The binder covers a patch on a glutaredoxin domain-containing protein where a strand lies beside the last helix, close to the N-terminus. The patch mixes small and nonpolar residues with a few polar side chains.

Target sequence: MTFQITVYSKSACPQCDSAKKLLQSRSLPFEEIKIDDEAERLAFYAKCGPSVRQMPQIFINNQRVGGLAGLQAALAQISQ

The starting design, a helical minibinder of 68 residues: PSRAERKERMMRRLRREFRRKLRRKVRAGEVSPRQRRRMERRFERALEKLSPDQENAGKAIIRIILAP

Modelled complex:
């Protein structure tokens, strides 16, 4: 089965770039939603949870995995 | 609570969710006994590697392991 992956990101975000490069290196397609407006980004963090404060935020099949470290943990369970 | 206590509480919550979802699949005939054991081992190994702040990654891992 294919996995639906969404990367919420912003400009000037090294961890966002790393997350995208990691997904590309695994040939996993993803949708990127860049949120550069600060007010919009703060609203997004609030929807994600009270401790969410930074980008990226990655979702796999509509389940938030967290940032780069969460993506790495989740991808370890996806074969090839 | 200490870091170890937070991780233990997280692991208990994730185990509960995993077992519930796996049990449903077994009852539905979607998972053989051999597949069940493999999924359980795979889940426990992944769970041991998580930090206390990675419960959401743990939820995603449950979905990945149990995917058809």
């Amino acid at each position: 089965m294919t996995f639906q992956i969404t990367v919420y990101s912003k400009s000037a975000c090294p961890q966002c770039d790393s997350a995208k490069k990691l997904l590309q290196s695994r040939s996993l397609p993803f949708e990127e939603i860049k949120i550069d407006d600060e007010a919009e980004r703060l609203a997004f963090y609030a929807k994600c949870g009270p401790s969410v404060r930074q980008m990226p935020q990655i979702f796999i099949n509509n389940q938030r995995v967290g940032g780069l470290a969460g993506l790495q943990a989740a991808l370890a369970q996806i074969s090839q | 609570p200490s870091r170890a206590e937070r991780k233990e509480r997280m692991m208990r919550r994730l185990r509960r969710e995993f077992r519930r979802k796996l049990r449903r699949k077994v009852r539905a005939g979607e998972v053989s006994p051999r597949q069940r054991r493999r999924m359980e081992r795979r889940f426990e190994r992944a769970l041991e590697k998580l930090s206390p702040d990675q419960e959401n990654a743990g939820k995603a891992i449950i979905r990945i392991i149990l995917a058809p």

Nothing here is measured: structures and outcomes alike are computed predictions. Each round makes one change to the binder and compares it with the baseline, the best design so far.

## Round 1: Leu50Glu

Binder Leu50 sits in a loop and just grazes target Ala73. What does glutamate do here?

Result: A large predicted loss. The binder can no longer be placed reliably on the target. So light a contact hardly explains this, though leucine may support the binder's own fold.

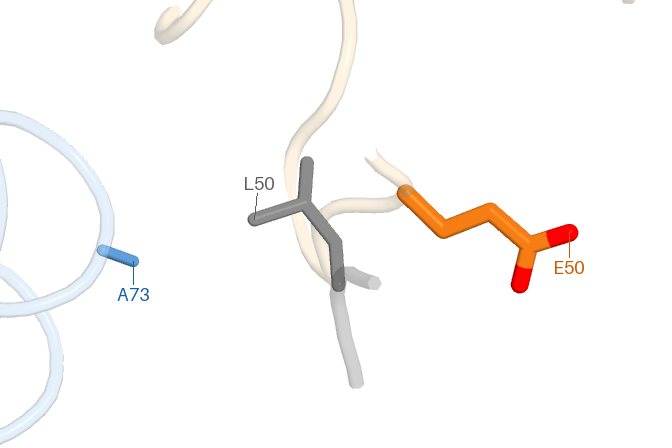
Leu50Glu beside target Ala73, with the old side chain gray, the new one orange and the target blue. These views use one predicted model apiece and draw its polar contacts as dashes; some don't hold up in repeat predictions, and the text doesn't count them.

## Round 2: Asn56Lys

Asn56, in the binder's third helix, rests against target strand residues Arg64 and Val65. How does lysine fare?

Result: The change is expected to hurt badly, and no dependable complex emerges. A long, positive side chain may crowd the strand and repel target Arg64.

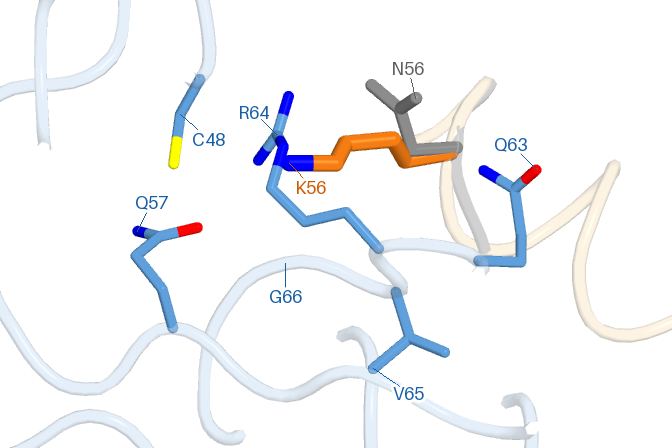
Asn56Lys overlaid on the baseline pose, near target Gln63, Arg64, Val65 and Gly66.

## Round 3: Pro68Leu

The binder ends in Pro68, which brushes target Met1. Does leucine make a difference?

Result: A predicted loss. Leucine touches Met1 just as faintly, so the contacts offer no explanation.

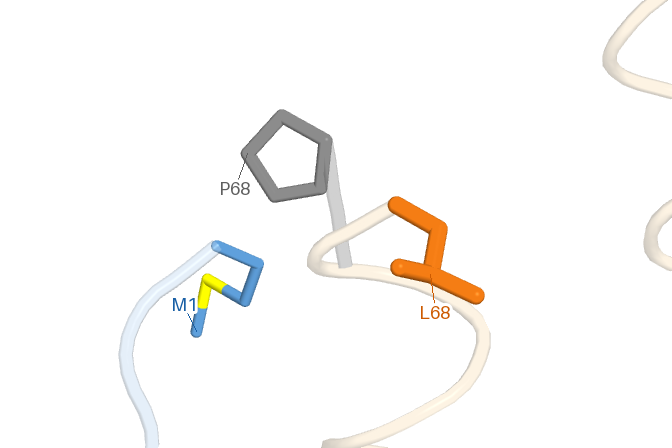
Pro68Leu beside target Met1.

## Round 4: Ile65Leu

Ile65, in the binder's third helix, only just reaches target Gln77. What happens with its isomer, leucine?

Result: The predicted loss is large, with no clear binding arrangement. Isoleucine's branching may matter for packing within the binder.

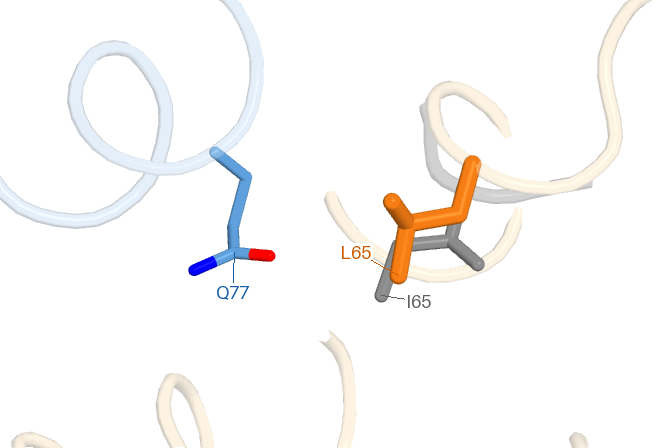
Ile65Leu near target Gln77.

## Round 5: Arg42Met

From the binder's second helix, Arg42 hydrogen-bonds to both the backbone and side chain of target Gln77. What follows from methionine?

Result: A large predicted loss, leaving the binder's position uncertain. Methionine is long but cannot donate these hydrogen bonds, which probably anchor the binder to the end of the target helix.

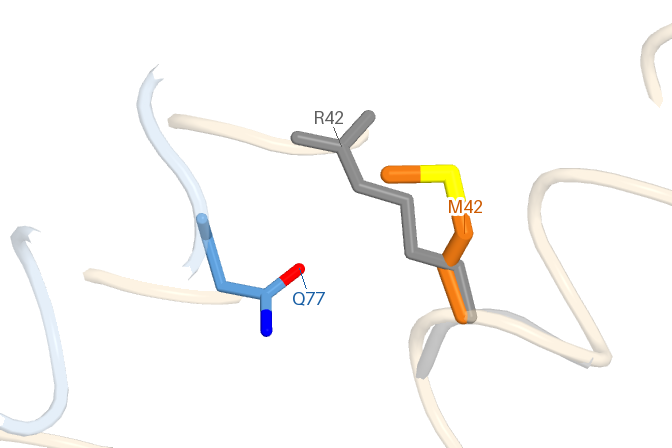
Arg42Met overlaid on the baseline pose, with target Gln77.

## Round 6: Asn56Ser

Binder Asn56 lies against target Arg64 and Val65. How does serine compare?

Result: A large predicted gain, and this design becomes the baseline. Ser56 still touches target Arg64 and hydrogen-bonds to its backbone and to Gln63, while binder Ala57 now meets target Val65. A smaller polar residue probably lets the helix settle closer to the strand.

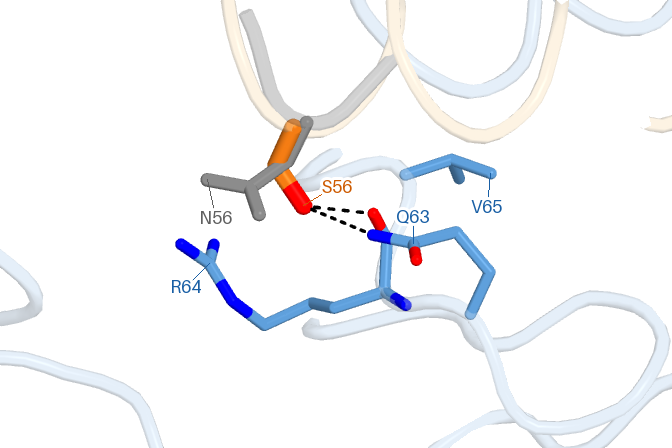
Asn56Ser with target Gln63, Arg64 and Val65.

## Round 7: Lys49Gln

Lys49, in the binder's second helix, has no lasting contact with the target. What does glutamine bring?

Result: The prediction is essentially unchanged, and the baseline keeps lysine. Glutamine finds no steady partner either, which likely explains the indifference.

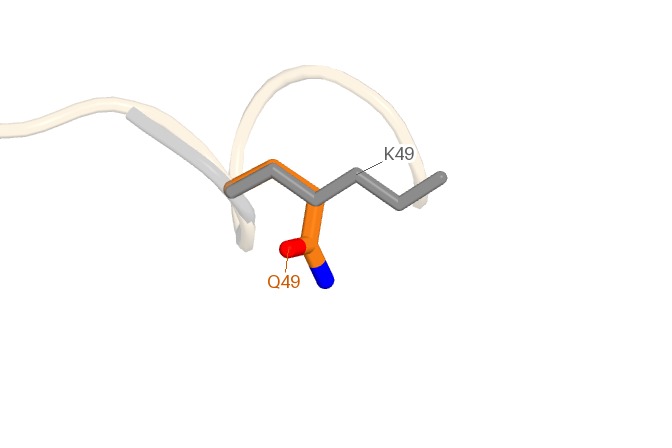
Lys49Gln, with no target residue near enough to draw.

## Round 8: Ile64Leu

Ile64, in the binder's third helix, nestles among target Phe3, Ala74, Gln77 and Ile78. How does leucine do there?

Result: This is expected to hurt greatly, and no trustworthy placement remains. Both residues are nonpolar and equal in size, so the hollow seems to select for shape.

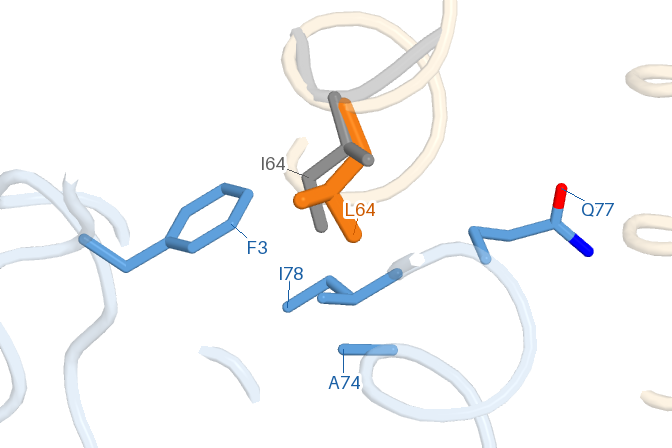
Ile64Leu overlaid on the baseline pose, among target Phe3, Ala74, Gln77 and Ile78.

## Round 9: Ala46Ser

Ala46, in the binder's second helix, leans on target Gln77. What is the effect of serine's extra hydroxyl?

Result: A large predicted loss. Serine still touches Gln77, so the contacts do not account for it. A partly buried hydroxyl or a less stable helix might.

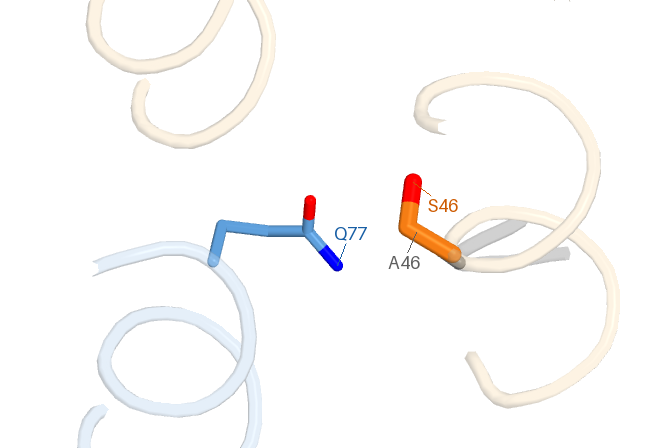
Ala46Ser beside target Gln77.

## Round 10: Arg42Asn

In the current baseline, binder Arg42 hydrogen-bonds to the backbone of target Gln77. What if asparagine takes its place?

Result: The change brings a large predicted loss and no convincing complex. Asparagine can donate hydrogen bonds but is probably too short. Together with methionine, it suggests that this position needs both reach and a donor.

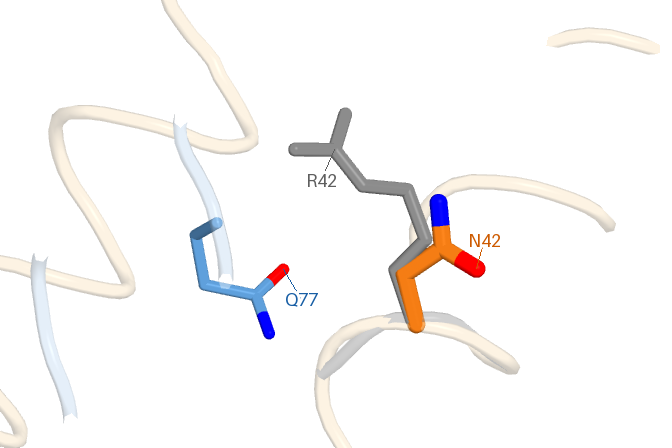
Arg42Asn overlaid on the baseline pose, with target Gln77.

## Round 11: Gln54Met

Gln54, in the loop before the binder's third helix, skims target Ala69 and Gly70. How does methionine fare?

Result: It is expected to help, and joins Ser56 in the baseline. Met54 settles against target Ala69, plausibly because a nonpolar chain suits that methyl group. The gain comes although binder Ser56 loses its side-chain hydrogen bond to target Gln63, and binder Ile61 its contact with target Ala74.

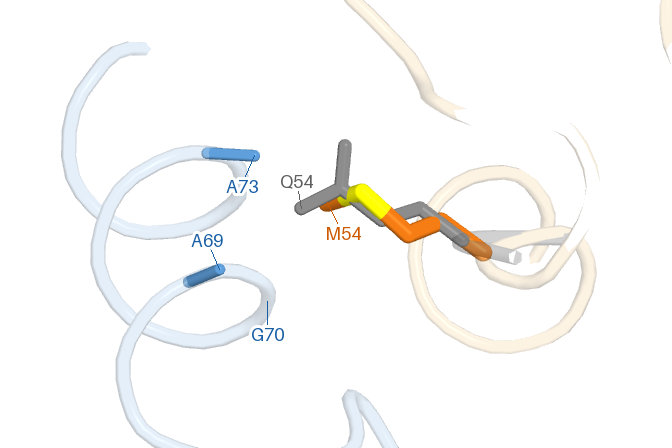
Gln54Met with target Ala69, Gly70 and Ala73.

## Round 12: Ile65Arg

Binder Ile65 now rests on target Gln77. What does arginine do in its place?

Result: A large predicted loss, with no well-defined position for the binder. As with leucine, packing that depends on isoleucine's shape may be disturbed, here with a charge added.

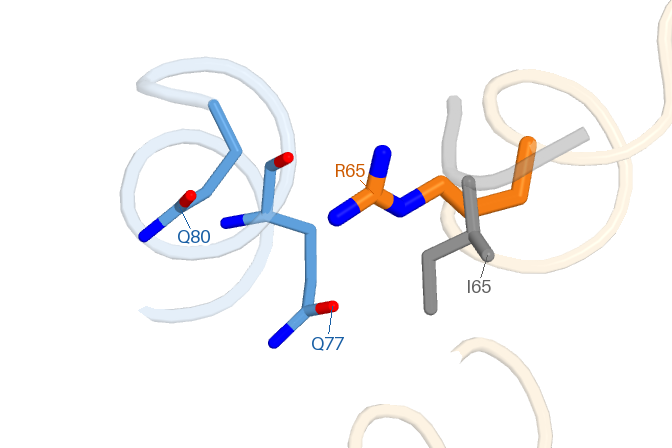
Ile65Arg near target Gln77 and Gln80.

## Round 13: Arg63Leu

Arg63, in the binder's third helix, lies against target Gln63 and hydrogen-bonds to it. What comes of leucine?

Result: A predicted gain, carried into the baseline. Leu63 touches target Phe3 and Asn61 instead, probably extending the nonpolar contact beside binder Ile64. Binder Ser56 trades its earlier hydrogen bonds for one to the backbone of target Val65. Binder Ala57 swaps packing against Val65 for a backbone-to-backbone hydrogen bond with it, and meets target Gly70.

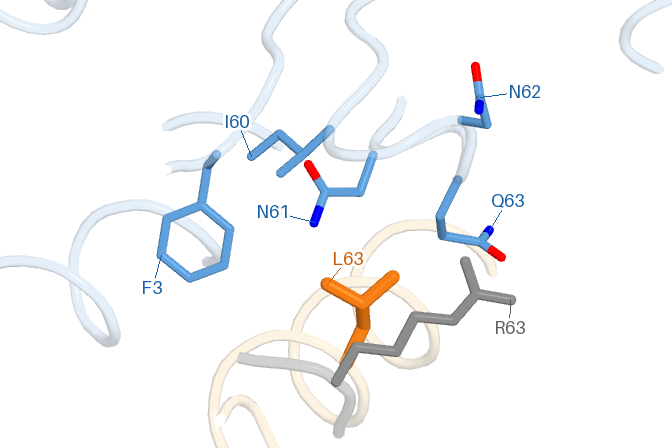
Arg63Leu with target Phe3, Asn61 and Gln63.

## Round 14: Ala57Asn

Ala57, in the binder's third helix, sits against target Gly70 and shares a backbone hydrogen bond with target Val65. How does asparagine compare?

Result: The predicted loss is large. Asn57 touches Val65 and hydrogen-bonds to the backbones of Val65 and Gly70, but the bonds of binder Ser56 rearrange, and binder Met54 and Ala60 lose hold of target Ala69 and Val65, respectively. The extra bulk probably shifts the helix.

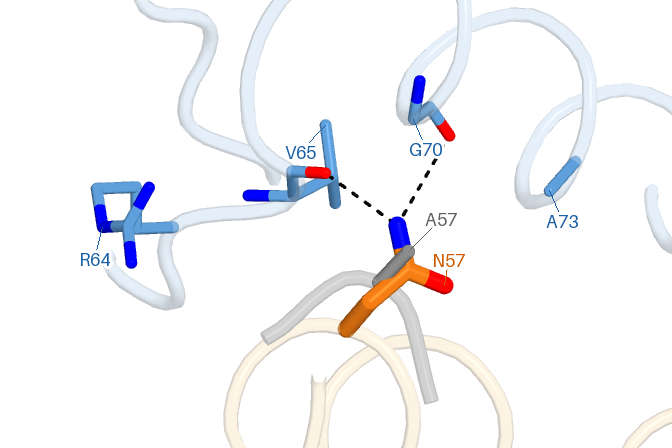
Ala57Asn among target Arg64, Val65, Gly70 and Ala73.

## Round 15: Leu63Glu

Binder Leu63 contacts target Phe3 and Asn61. What happens with glutamate?

Result: The change is expected to hurt. Glu63 keeps no stable contact, and binder Ser56 and Ala57 lose their hydrogen bonds to target Val65. The charged group likely prefers water to the ring of Phe3.

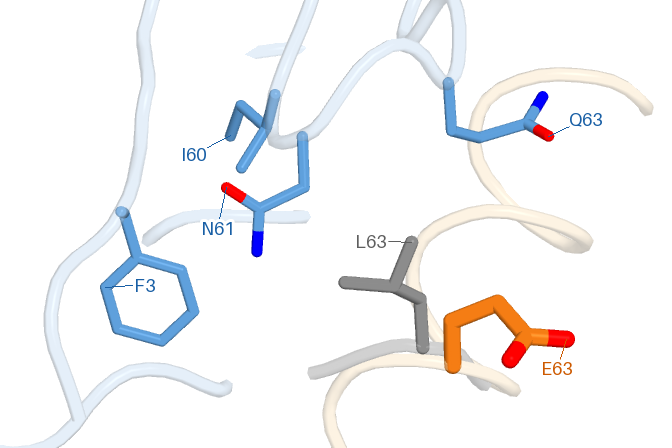
Leu63Glu with target Phe3, Ile60, Asn61 and Gln63.

## Round 16: Leu63Tyr

With binder Leu63 still against target Phe3 and Asn61, what does tyrosine do?

Result: A predicted loss. Tyr63 touches target Met1 and Asn61 and hydrogen-bonds to the latter, but leaves Phe3. Binder Ser56 and Ala57 again lose their bonds to target Val65. The ring may be too large to sit where leucine does.

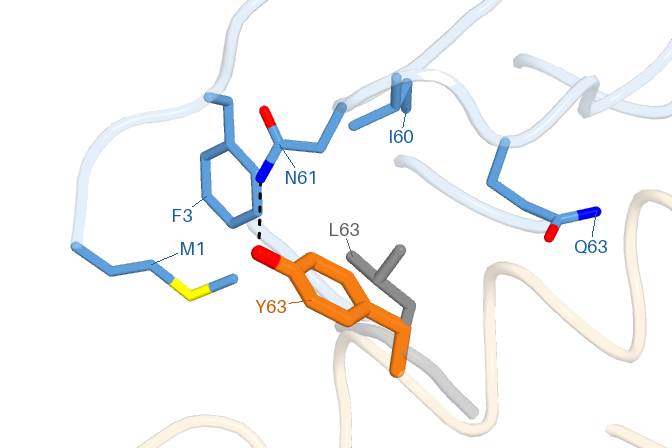
Leu63Tyr with target Met1, Phe3 and Asn61.

## What this target wants

The best design carries Gln54Met/Asn56Ser/Arg63Leu, a large predicted gain over the start, with a confidently modelled interface.

Final sequence: PSRAERKERMMRRLRREFRRKLRRKVRAGEVSPRQRRRMERRFERALEKLSPDMESAGKAIILIILAP

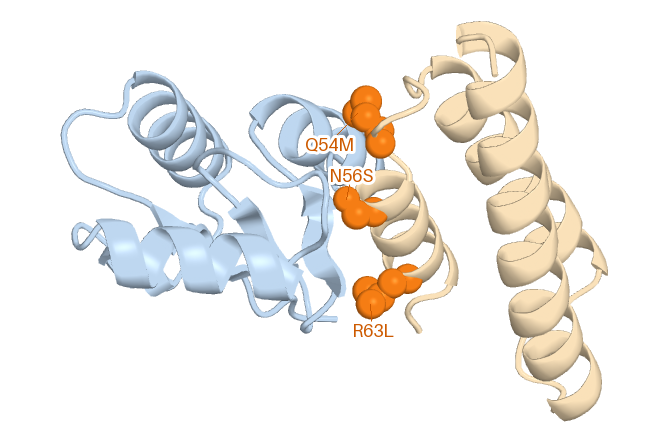
The final complex, with the target pale blue, the binder pale orange and the Gln54Met/Asn56Ser/Arg63Leu side chains as orange spheres.

The predictions favor a binder helix lying close along the target's strand and last helix. Small residues suit the approach to target Arg64, Val65 and Gly70: serine at binder position 56 and alanine at 57. Nonpolar side chains are favored at either end, with binder Met54 on target Ala69, binder Leu63 on target Phe3, and binder Ile64 in the hollow between Phe3 and the target helix. Around target Gln77, the predictions favor keeping the binder's long hydrogen-bond donor Arg42, along with Ala46 and Ile65.

In the binder, they argue against more bulk at 56 or 57, a charge or a tyrosine ring at 63, and glutamate in place of Leu50. Even leucine for isoleucine at 64 or 65 is expected to hurt, and new hydrogen bonds need not help when the packing around them is lost.